# Designing a minibinder for the bacterial ATP synthase epsilon chain

A phenylalanine on the face of a beta strand is the most distinctive residue at this site on the bacterial ATP synthase epsilon chain. It belongs to a largely hydrophobic surface, bordered by acidic side chains and a proline-containing loop.

Target sequence: MKPFSVALVAPSQPLAIFRATALTVPGTSGSFGCLPGREPLVATLGLGLVHVTEEGGKEHWFAVTGGFFEMIDDMATILADALIPGATVQHPAHLRGKPLYFRQEYASDVAKVDIARAMLWRRLHPNEDA

Starting binder, 73 residues: SEEERIEALRDEIMSKFYAFLAENAESRDPDLIEEFINTPDIQELLSKLPPEQRRVVLRVLRLFYQYWLAKKQ

Folding the sequences together gives this model.
């Protein structure tokens, strides 16, 4: 598997750069996987999860509230409106035990962040009650 | 360590970049990003990065700036 660079960029987070063998991003029409060494690709991102597998197999999960994606010349760049790292995510108290519904067109930035946090936490703790 | 040095340089460049965006929040000039990049202190910081890291940072700065402009309409 040929590795490629992944950069995650958001105003509230340090720039993160990985050497990856797999990347999944939340396109506005659904999640999709990104392959190295193929056609240039750009996409608008919706609220959802980013999954990075490093060279060597270590996995990283993030949530984004929206953004932009570019894959050109074996470098993937994720520009996130807000970026939440899985390593430090906490479930928001007011969403505990509730189904996650949102309309991206009408949600406030605060609501988007909270939904993204809940979605990410639940992905990482599938055997725990929210 | 070398990894810590590179991260610190990138963090400093990004910090200056976000300040630049805030200072120019009303601008719609697509070429301002090149003025930022060509500022002597930014060039100094970039020169201290390994070439591969420098290329990544430059691409991030340019792409982020265009995305930021597009969001402002």
């Amino acid at each position: 598997m040929k590795p490629f660079s992944v950069a995650l960029v958001a105003p509230s987070q340090p720039l993160a750069i990985f050497r990856a063998t797999a990347l999944t991003v939340p396109g506005t029409s659904g999640s999709f996987g990104c392959l190295p060494g193929r056609e240039p690709l750009v996409a608008t991102l919706g609220l959802g999860l980013v999954h990075v597998t490093e060279e060597g197999g270590k996995e990283h999960w993030f949530a984004v509230t929206g953004g932009f994606f570019e894959m050109i010349d074996d470098m993937a760049t994720i520009l996130a409106d807000a970026l939440i790292p899985g390593a430090t995510v906490q479930h928001p108290a007011h969403l505990r035990g509730k189904p996650l519904y949102f309309r991206q067109e009408y949600a406030s930035d605060v609501a988007k962040v909270d939904i993204a946090r809940a979605m990410l936490w639940r992905r990482l703790h599938p055997n725990e009650d929210a | 360590s070398e990894e810590e040095r590179i991260e610190a340089l990138r963090d400093e460049i990004m910090s200056k970049f976000y300040a630049f965006l805030a200072e120019n929040a009303e601008s719609r000039d697509p070429d301002l990003i090149e003025e930022f990049i060509n500022t002597p202190d930014i060039q100094e910081l970039l020169s201290k990065l390994p070439p591969e890291q420098r290329r990544v940072v430059l691409r991030v700065l340019r792409l982020f700036y265009q995305y930021w402009l597009a969001k402002k309409q």

All the structures and binding outcomes here are computational predictions, not measured results.

The binder meets the target with helices 1 and 4. Helix 1 lies along the target's loop from A10 to L15 and reaches I17, while helix 4 crosses the strands carrying target V9, F68 and L79. Each round mutates the best design so far, and mutations are carried forward only when they improve on it.

## Round 1: M14I/V56P

Binder M14, in helix 1, rests against target L15, and binder V56, in helix 4, touches target I17 and M75. With both mutated, the design is far less likely to bind, by the model.

I14 still meets target L15, but P56 keeps only target M75, and binder Y18 picks up target S12. Proline probably disturbs helix 4, although its effect cannot be separated from that of M14I.

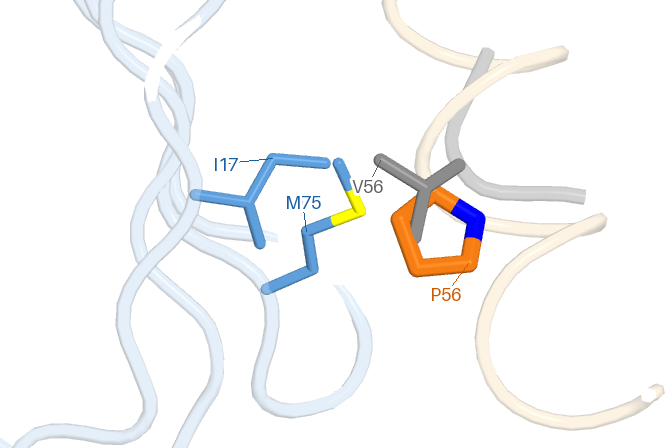
V56P beside target I17 and M75, with the old side chain in gray, the new one in orange and target residues in blue. Dashes in these pictures mark polar contacts in a single prediction; the text follows the consensus of the predictions, so the two can differ.

## Round 2: M14F

This time the methionine against target L15 changes alone, to phenylalanine. The model finds binding much less likely.

F14 retains the contact, and binder F64 even gains one with target A10, so the contacts do not explain the drop. A rigid ring may fit poorly where a flexible chain can adapt.

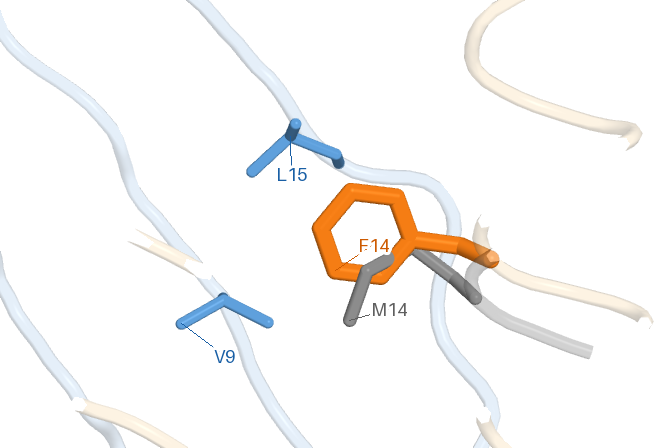
M14F with target V9 and L15.

## Round 3: V56I

Isoleucine adds one carbon to the valine lying against target I17 and M75. This design is more likely to bind, by the model, and V56I is carried forward.

I56 has the same partners. The extra carbon presumably fills the space between them better while keeping the contact hydrophobic.

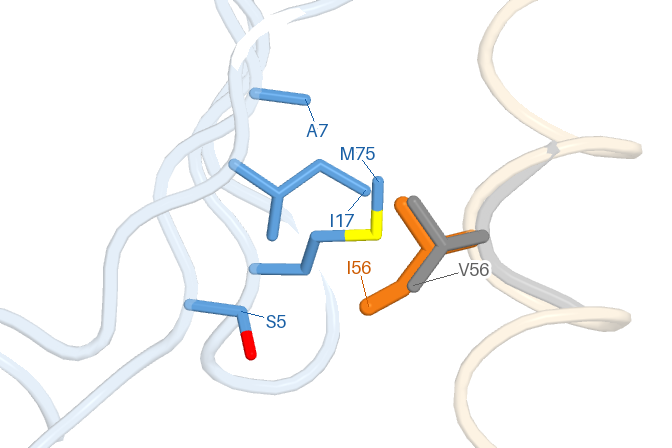
V56I among target S5, A7, I17 and M75.

## Round 4: R10E

Binder R10, in helix 1, leans on target I17, and glutamate reverses its charge. By the model, binding becomes less likely.

E10 only grazes target I17. A carboxylate may be unwelcome next to this hydrophobic patch, on a target that already carries many acidic residues.

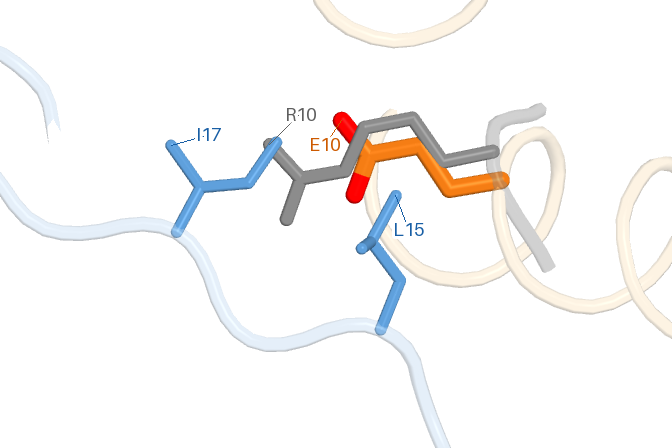
R10E near target L15 and I17.

## Round 5: R10K/F64Y/A70R

Binder R10 touches target I17. In helix 4, F64 sits against target V9, A10, P11 and L79, while A70 has no lasting partner. The triple mutant is about as likely to bind in the model, so it is not kept.

K10 brushes target L15 and I17, Y64 holds only target V9 and L79, and R70 finds no stable contact. The mutations may each be tolerated, or their effects may cancel.

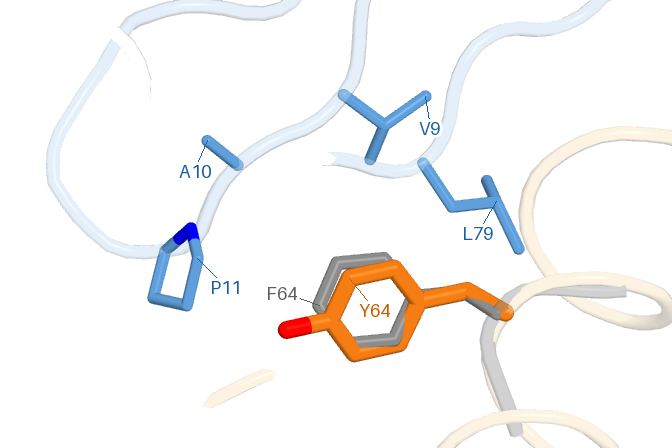
F64Y with target V9, A10, P11 and L79.

## Round 6: M14V/I56Q

Valine shortens the side chain facing target L15, and glutamine replaces the isoleucine against target I17 and M75. The result is far less likely to bind, by the model.

The binder can no longer be placed reliably, so there are no new contacts to read. Lost reach at position 14 and a polar amide between hydrophobic partners at 56 are both plausible causes.

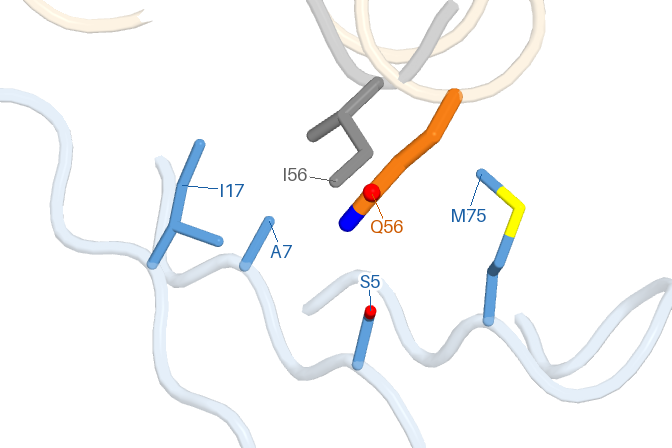
I56Q with target S5, A7, I17 and M75.

## Round 7: Y18W/F64D

Binder Y18, in helix 1, hydrogen bonds to the backbone of target A10 and Q13 and lies along P11, S12 and Q13. Binder F64 covers target V9, A10, P11 and L79. The model rates the double mutant more likely to bind, and both mutations join V56I in the best design so far.

W18 gives up the hydrogen bonds and settles on target V9, A10 and P11, while D64 hardly reaches target V9 and L79. The large indole seems to take over part of the surface that F64 covered. Since the mutations arrive together, this does not show that aspartate itself helps.

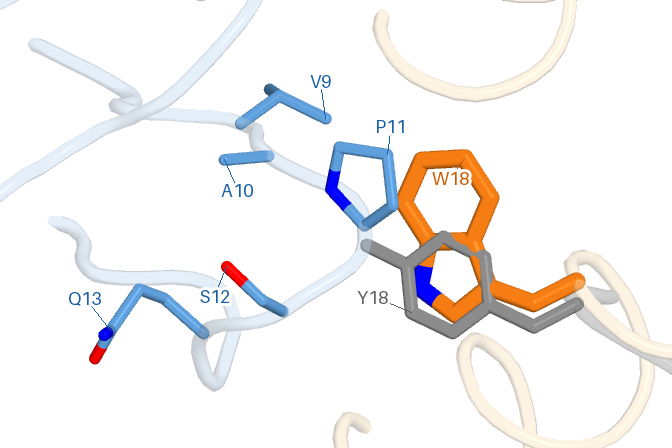
Y18W against target V9, A10, P11, S12 and Q13.

## Round 8: R10T

Small, neutral threonine replaces the arginine beside target I17. The modelled likelihood of binding is essentially unchanged, and R10 stays.

T10 contacts target L15 instead. Neither a positive charge nor a long side chain appears necessary here.

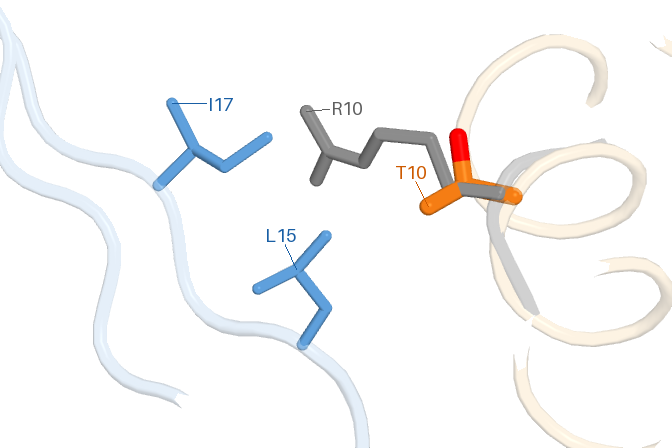
R10T beside target L15 and I17.

## Round 9: M14W/I56Y/V60Q

Three hydrophobic binder residues change: M14 on target L15, I56 on target I17 and M75, and V60, in helix 4, on target V9 and L15. Binding is much less likely, by the model.

No dependable arrangement of the complex emerges. Two bulky rings could crowd the interface, and glutamine could bury an unpaired polar group, but the blame cannot be divided among them.

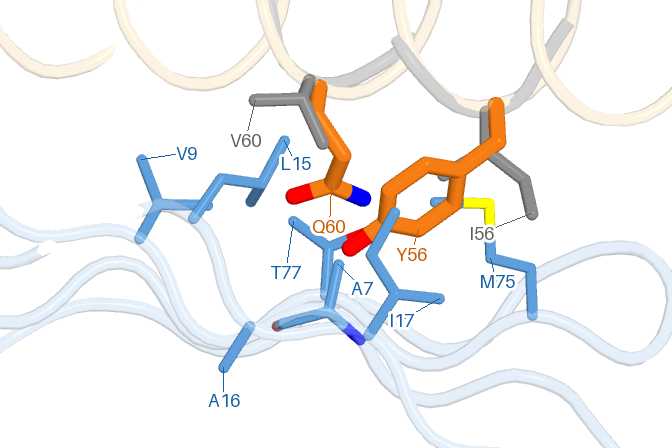
I56Y/V60Q laid onto the earlier design's pose, near target V9, L15, I17 and M75.

## Round 10: R59L/L63Y

In helix 4, R59 hydrogen bonds to the backbone of target I72, forms a salt bridge with target D73 and touches target M75. One turn along, L63 rests on target E70, T77 and L79. Mutating both leaves the design far less likely to bind, by the model.

The binder's placement is too uncertain to assign contacts. Leucine cannot reproduce arginine's polar interactions, and tyrosine may be too large to sit against the strands.

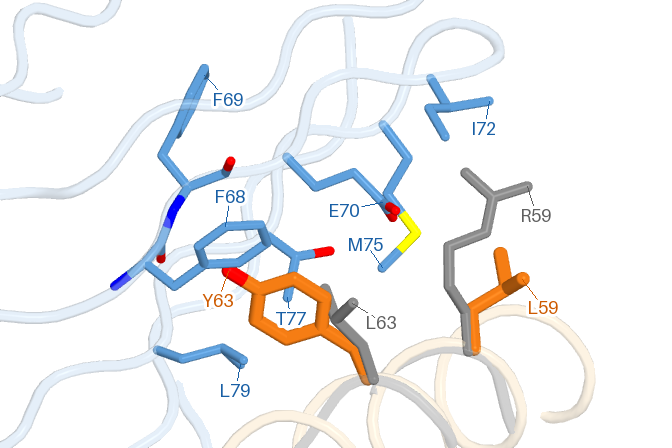
R59L/L63Y superimposed on the earlier design's pose, near target E70, I72, M75, T77 and L79.

## Round 11: D31E/L63G/D64Y

Binder D31, in helix 2, has no regular contact with the target. Binder L63 lies on target E70, T77 and L79, and D64 only skims target V9 and L79. By the model, this combination is more likely to bind, so all three mutations are kept.

Y64 nestles against target V9, P11 and L79 and hydrogen bonds to the backbone of target A80. G63 has only a glancing contact with target L79, and E31 remains uninvolved. Tyrosine made no such hydrogen bond in round 5, when the binder still had L63 and Y18. Removing the leucine may let the ring sit differently, though no variant tests that alone.

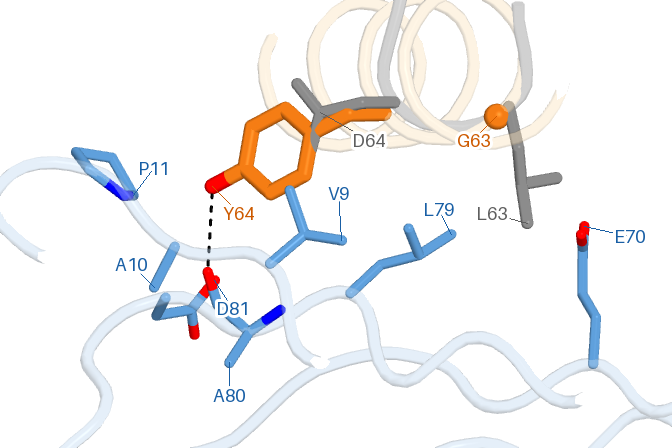
L63G/D64Y with target V9, P11, E70, L79 and A80.

## Round 12: M14H

Histidine takes the place of the methionine on target L15. The model makes this variant less likely to bind.

H14 keeps that contact and adds a hydrogen bond to the backbone of target Q13. The new bond probably fails to repay the cost of burying a polar ring, which, like phenylalanine, is also less adaptable than methionine.

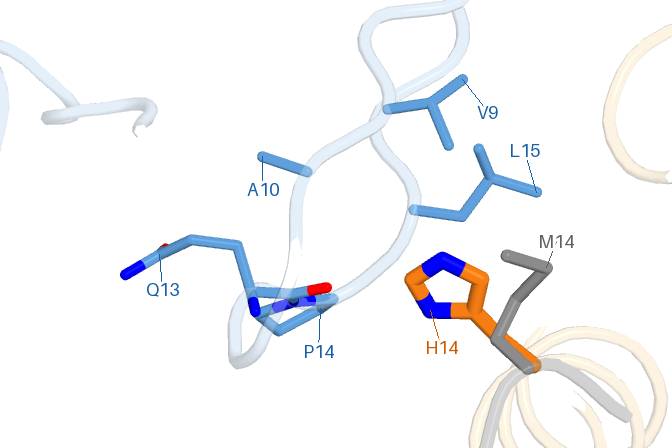
M14H near target Q13, P14 and L15.

## Round 13: W18Q/L58R

Binder W18 covers target V9, A10 and P11, whereas L58, in helix 4, makes no consistent contact. Together the mutations make binding far less likely, by the model.

Q18 reaches only target P11, and R58 does not engage the target. Losing the indole's broad hydrophobic face is the simplest explanation, but L58R could also affect the binder's own fold.

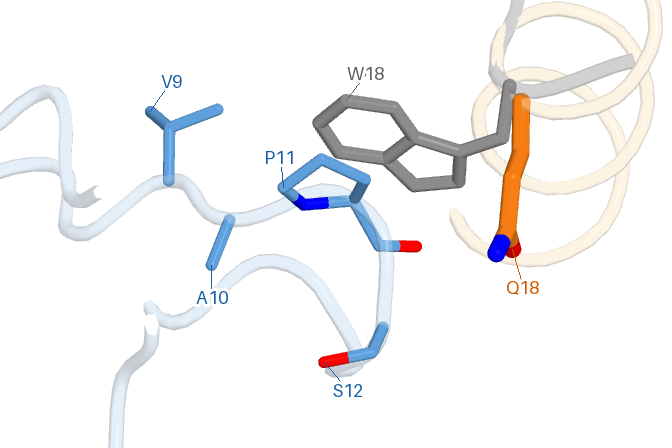
W18Q with target V9, A10, P11 and S12.

## Round 14: R55L/R59Y/Y64F

In helix 4, R55 lightly touches target D73 and M75. Binder R59 now hydrogen bonds to the backbone of target I72 and M75, and Y64 to that of target A80. The model judges the triple mutant much less likely to bind.

Y59 still lies against target M75 and F64 against target V9, P11 and L79, but those hydrogen bonds are gone, and L55 has no steady partner. The backbone bonds may matter for holding helix 4 in position, although their separate contributions are unknown.

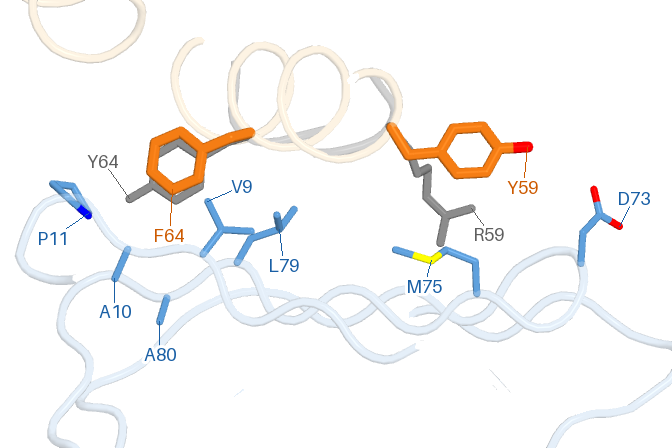
R59Y/Y64F with target V9, P11, D73, M75, L79 and A80.

## Round 15: V60W/Y67H

Binder V60 fits against target V9 and L15. Farther along helix 4, Y67 lies over target G67, F68 and L79 and hydrogen bonds to target D81. This pair is far less likely to bind, by the model.

W60 adds target A7, M75 and T77, with a hydrogen bond to T77. H67 keeps the bond to target D81 but leaves L79. Despite added packing by binder Y64 and K71, both R10 and I56 lose target I17, and R59 loses its bond to target I72. The tryptophan may be wedging its neighbours away from the surface.

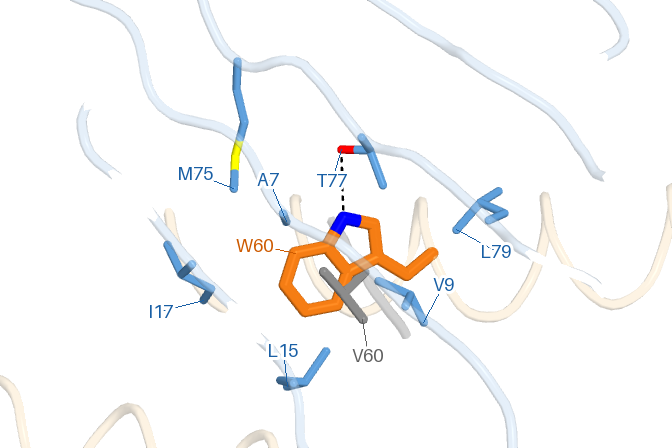
V60W among target A7, V9, L15, I17, M75 and T77.

## Round 16: M14Q/Y67F

Glutamine replaces the methionine on target L15, and binder Y67 loses the hydroxyl that bonds to target D81. In the model, the design becomes less likely to bind.

Q14 touches target L15 and hydrogen bonds to its backbone. F67 keeps the ring's contacts and adds target A80, but has no bond to target D81. Either that loss or the added polarity at position 14 could be responsible.

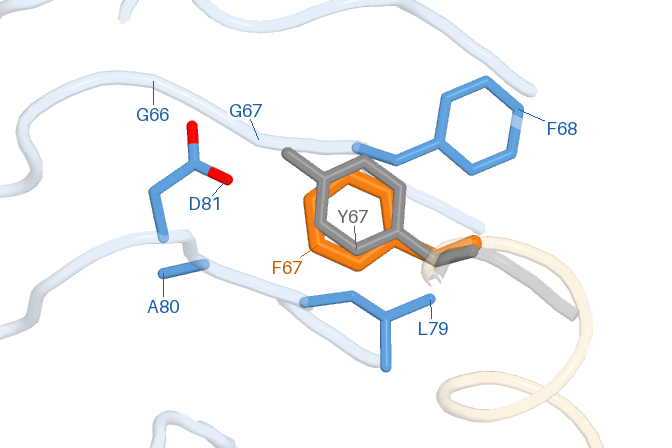
Y67F with target G67, F68, L79, A80 and D81.

## Round 17: R10M

The arginine against target I17 becomes methionine, which is long but uncharged. By the model, binding is about equally likely, and R10 is retained.

M10 makes the same contact, again suggesting that the positive charge contributes little.

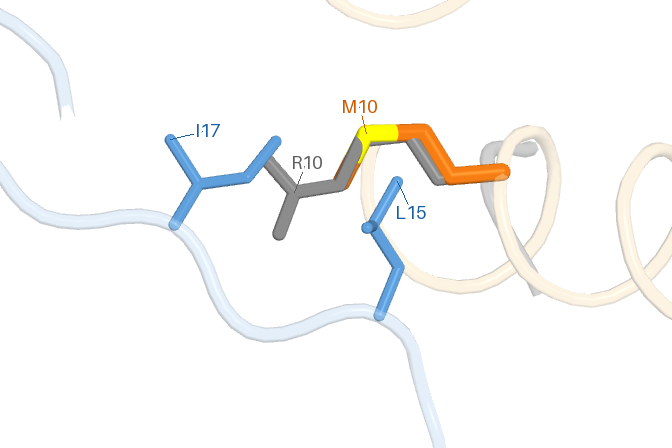
R10M next to target L15 and I17.

## What this target wants from a binder

The overall best design comes from round 11 and carries Y18W/D31E/V56I/L63G/F64Y relative to the start. By the model, it is far more likely to bind than the starting design, and its interface is predicted with confidence.

Final sequence: SEEERIEALRDEIMSKFWAFLAENAESRDPELIEEFINTPDIQELLSKLPPEQRRIVLRVLRGYYQYWLAKKQ

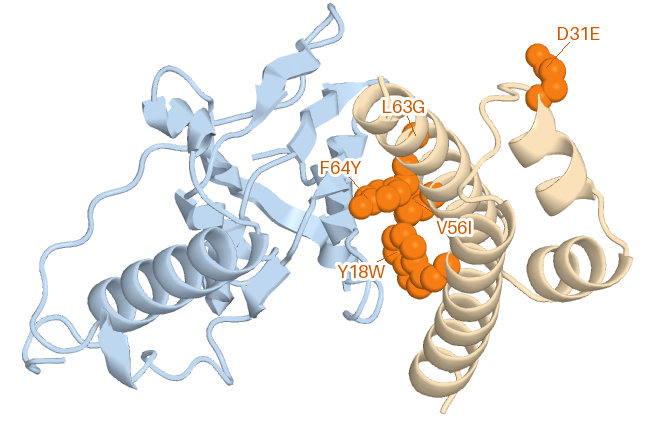
The final complex, with the target in pale blue, the binder in pale orange and side chains that differ from the start as orange spheres.

On helix 1, the predictions favor flexible methionine at 14 against target L15, and a broad aromatic at 18 over target V9, A10 and P11. Position 10 accepts several side chains, but glutamate is disfavored.

On helix 4, they favor compact hydrophobic residues: isoleucine at 56 for target I17 and M75, and valine at 60 for target V9 and L15. Polar contacts flank this patch, with R59 bonding to the backbone of target I72 and M75, Y64 to that of target A80, and Y67 to target D81. Both tyrosines also cover target L79, and Y64 is favored in a design with glycine at 63. Binder K71 forms a salt bridge with target D81, but is never varied.

The predictions argue against rings at 14. With less certainty, because those mutations came in groups, they also disfavor proline at 56, bulky or polar residues at 56 and 60, a smaller polar residue at 18, and replacing R59 or Y67.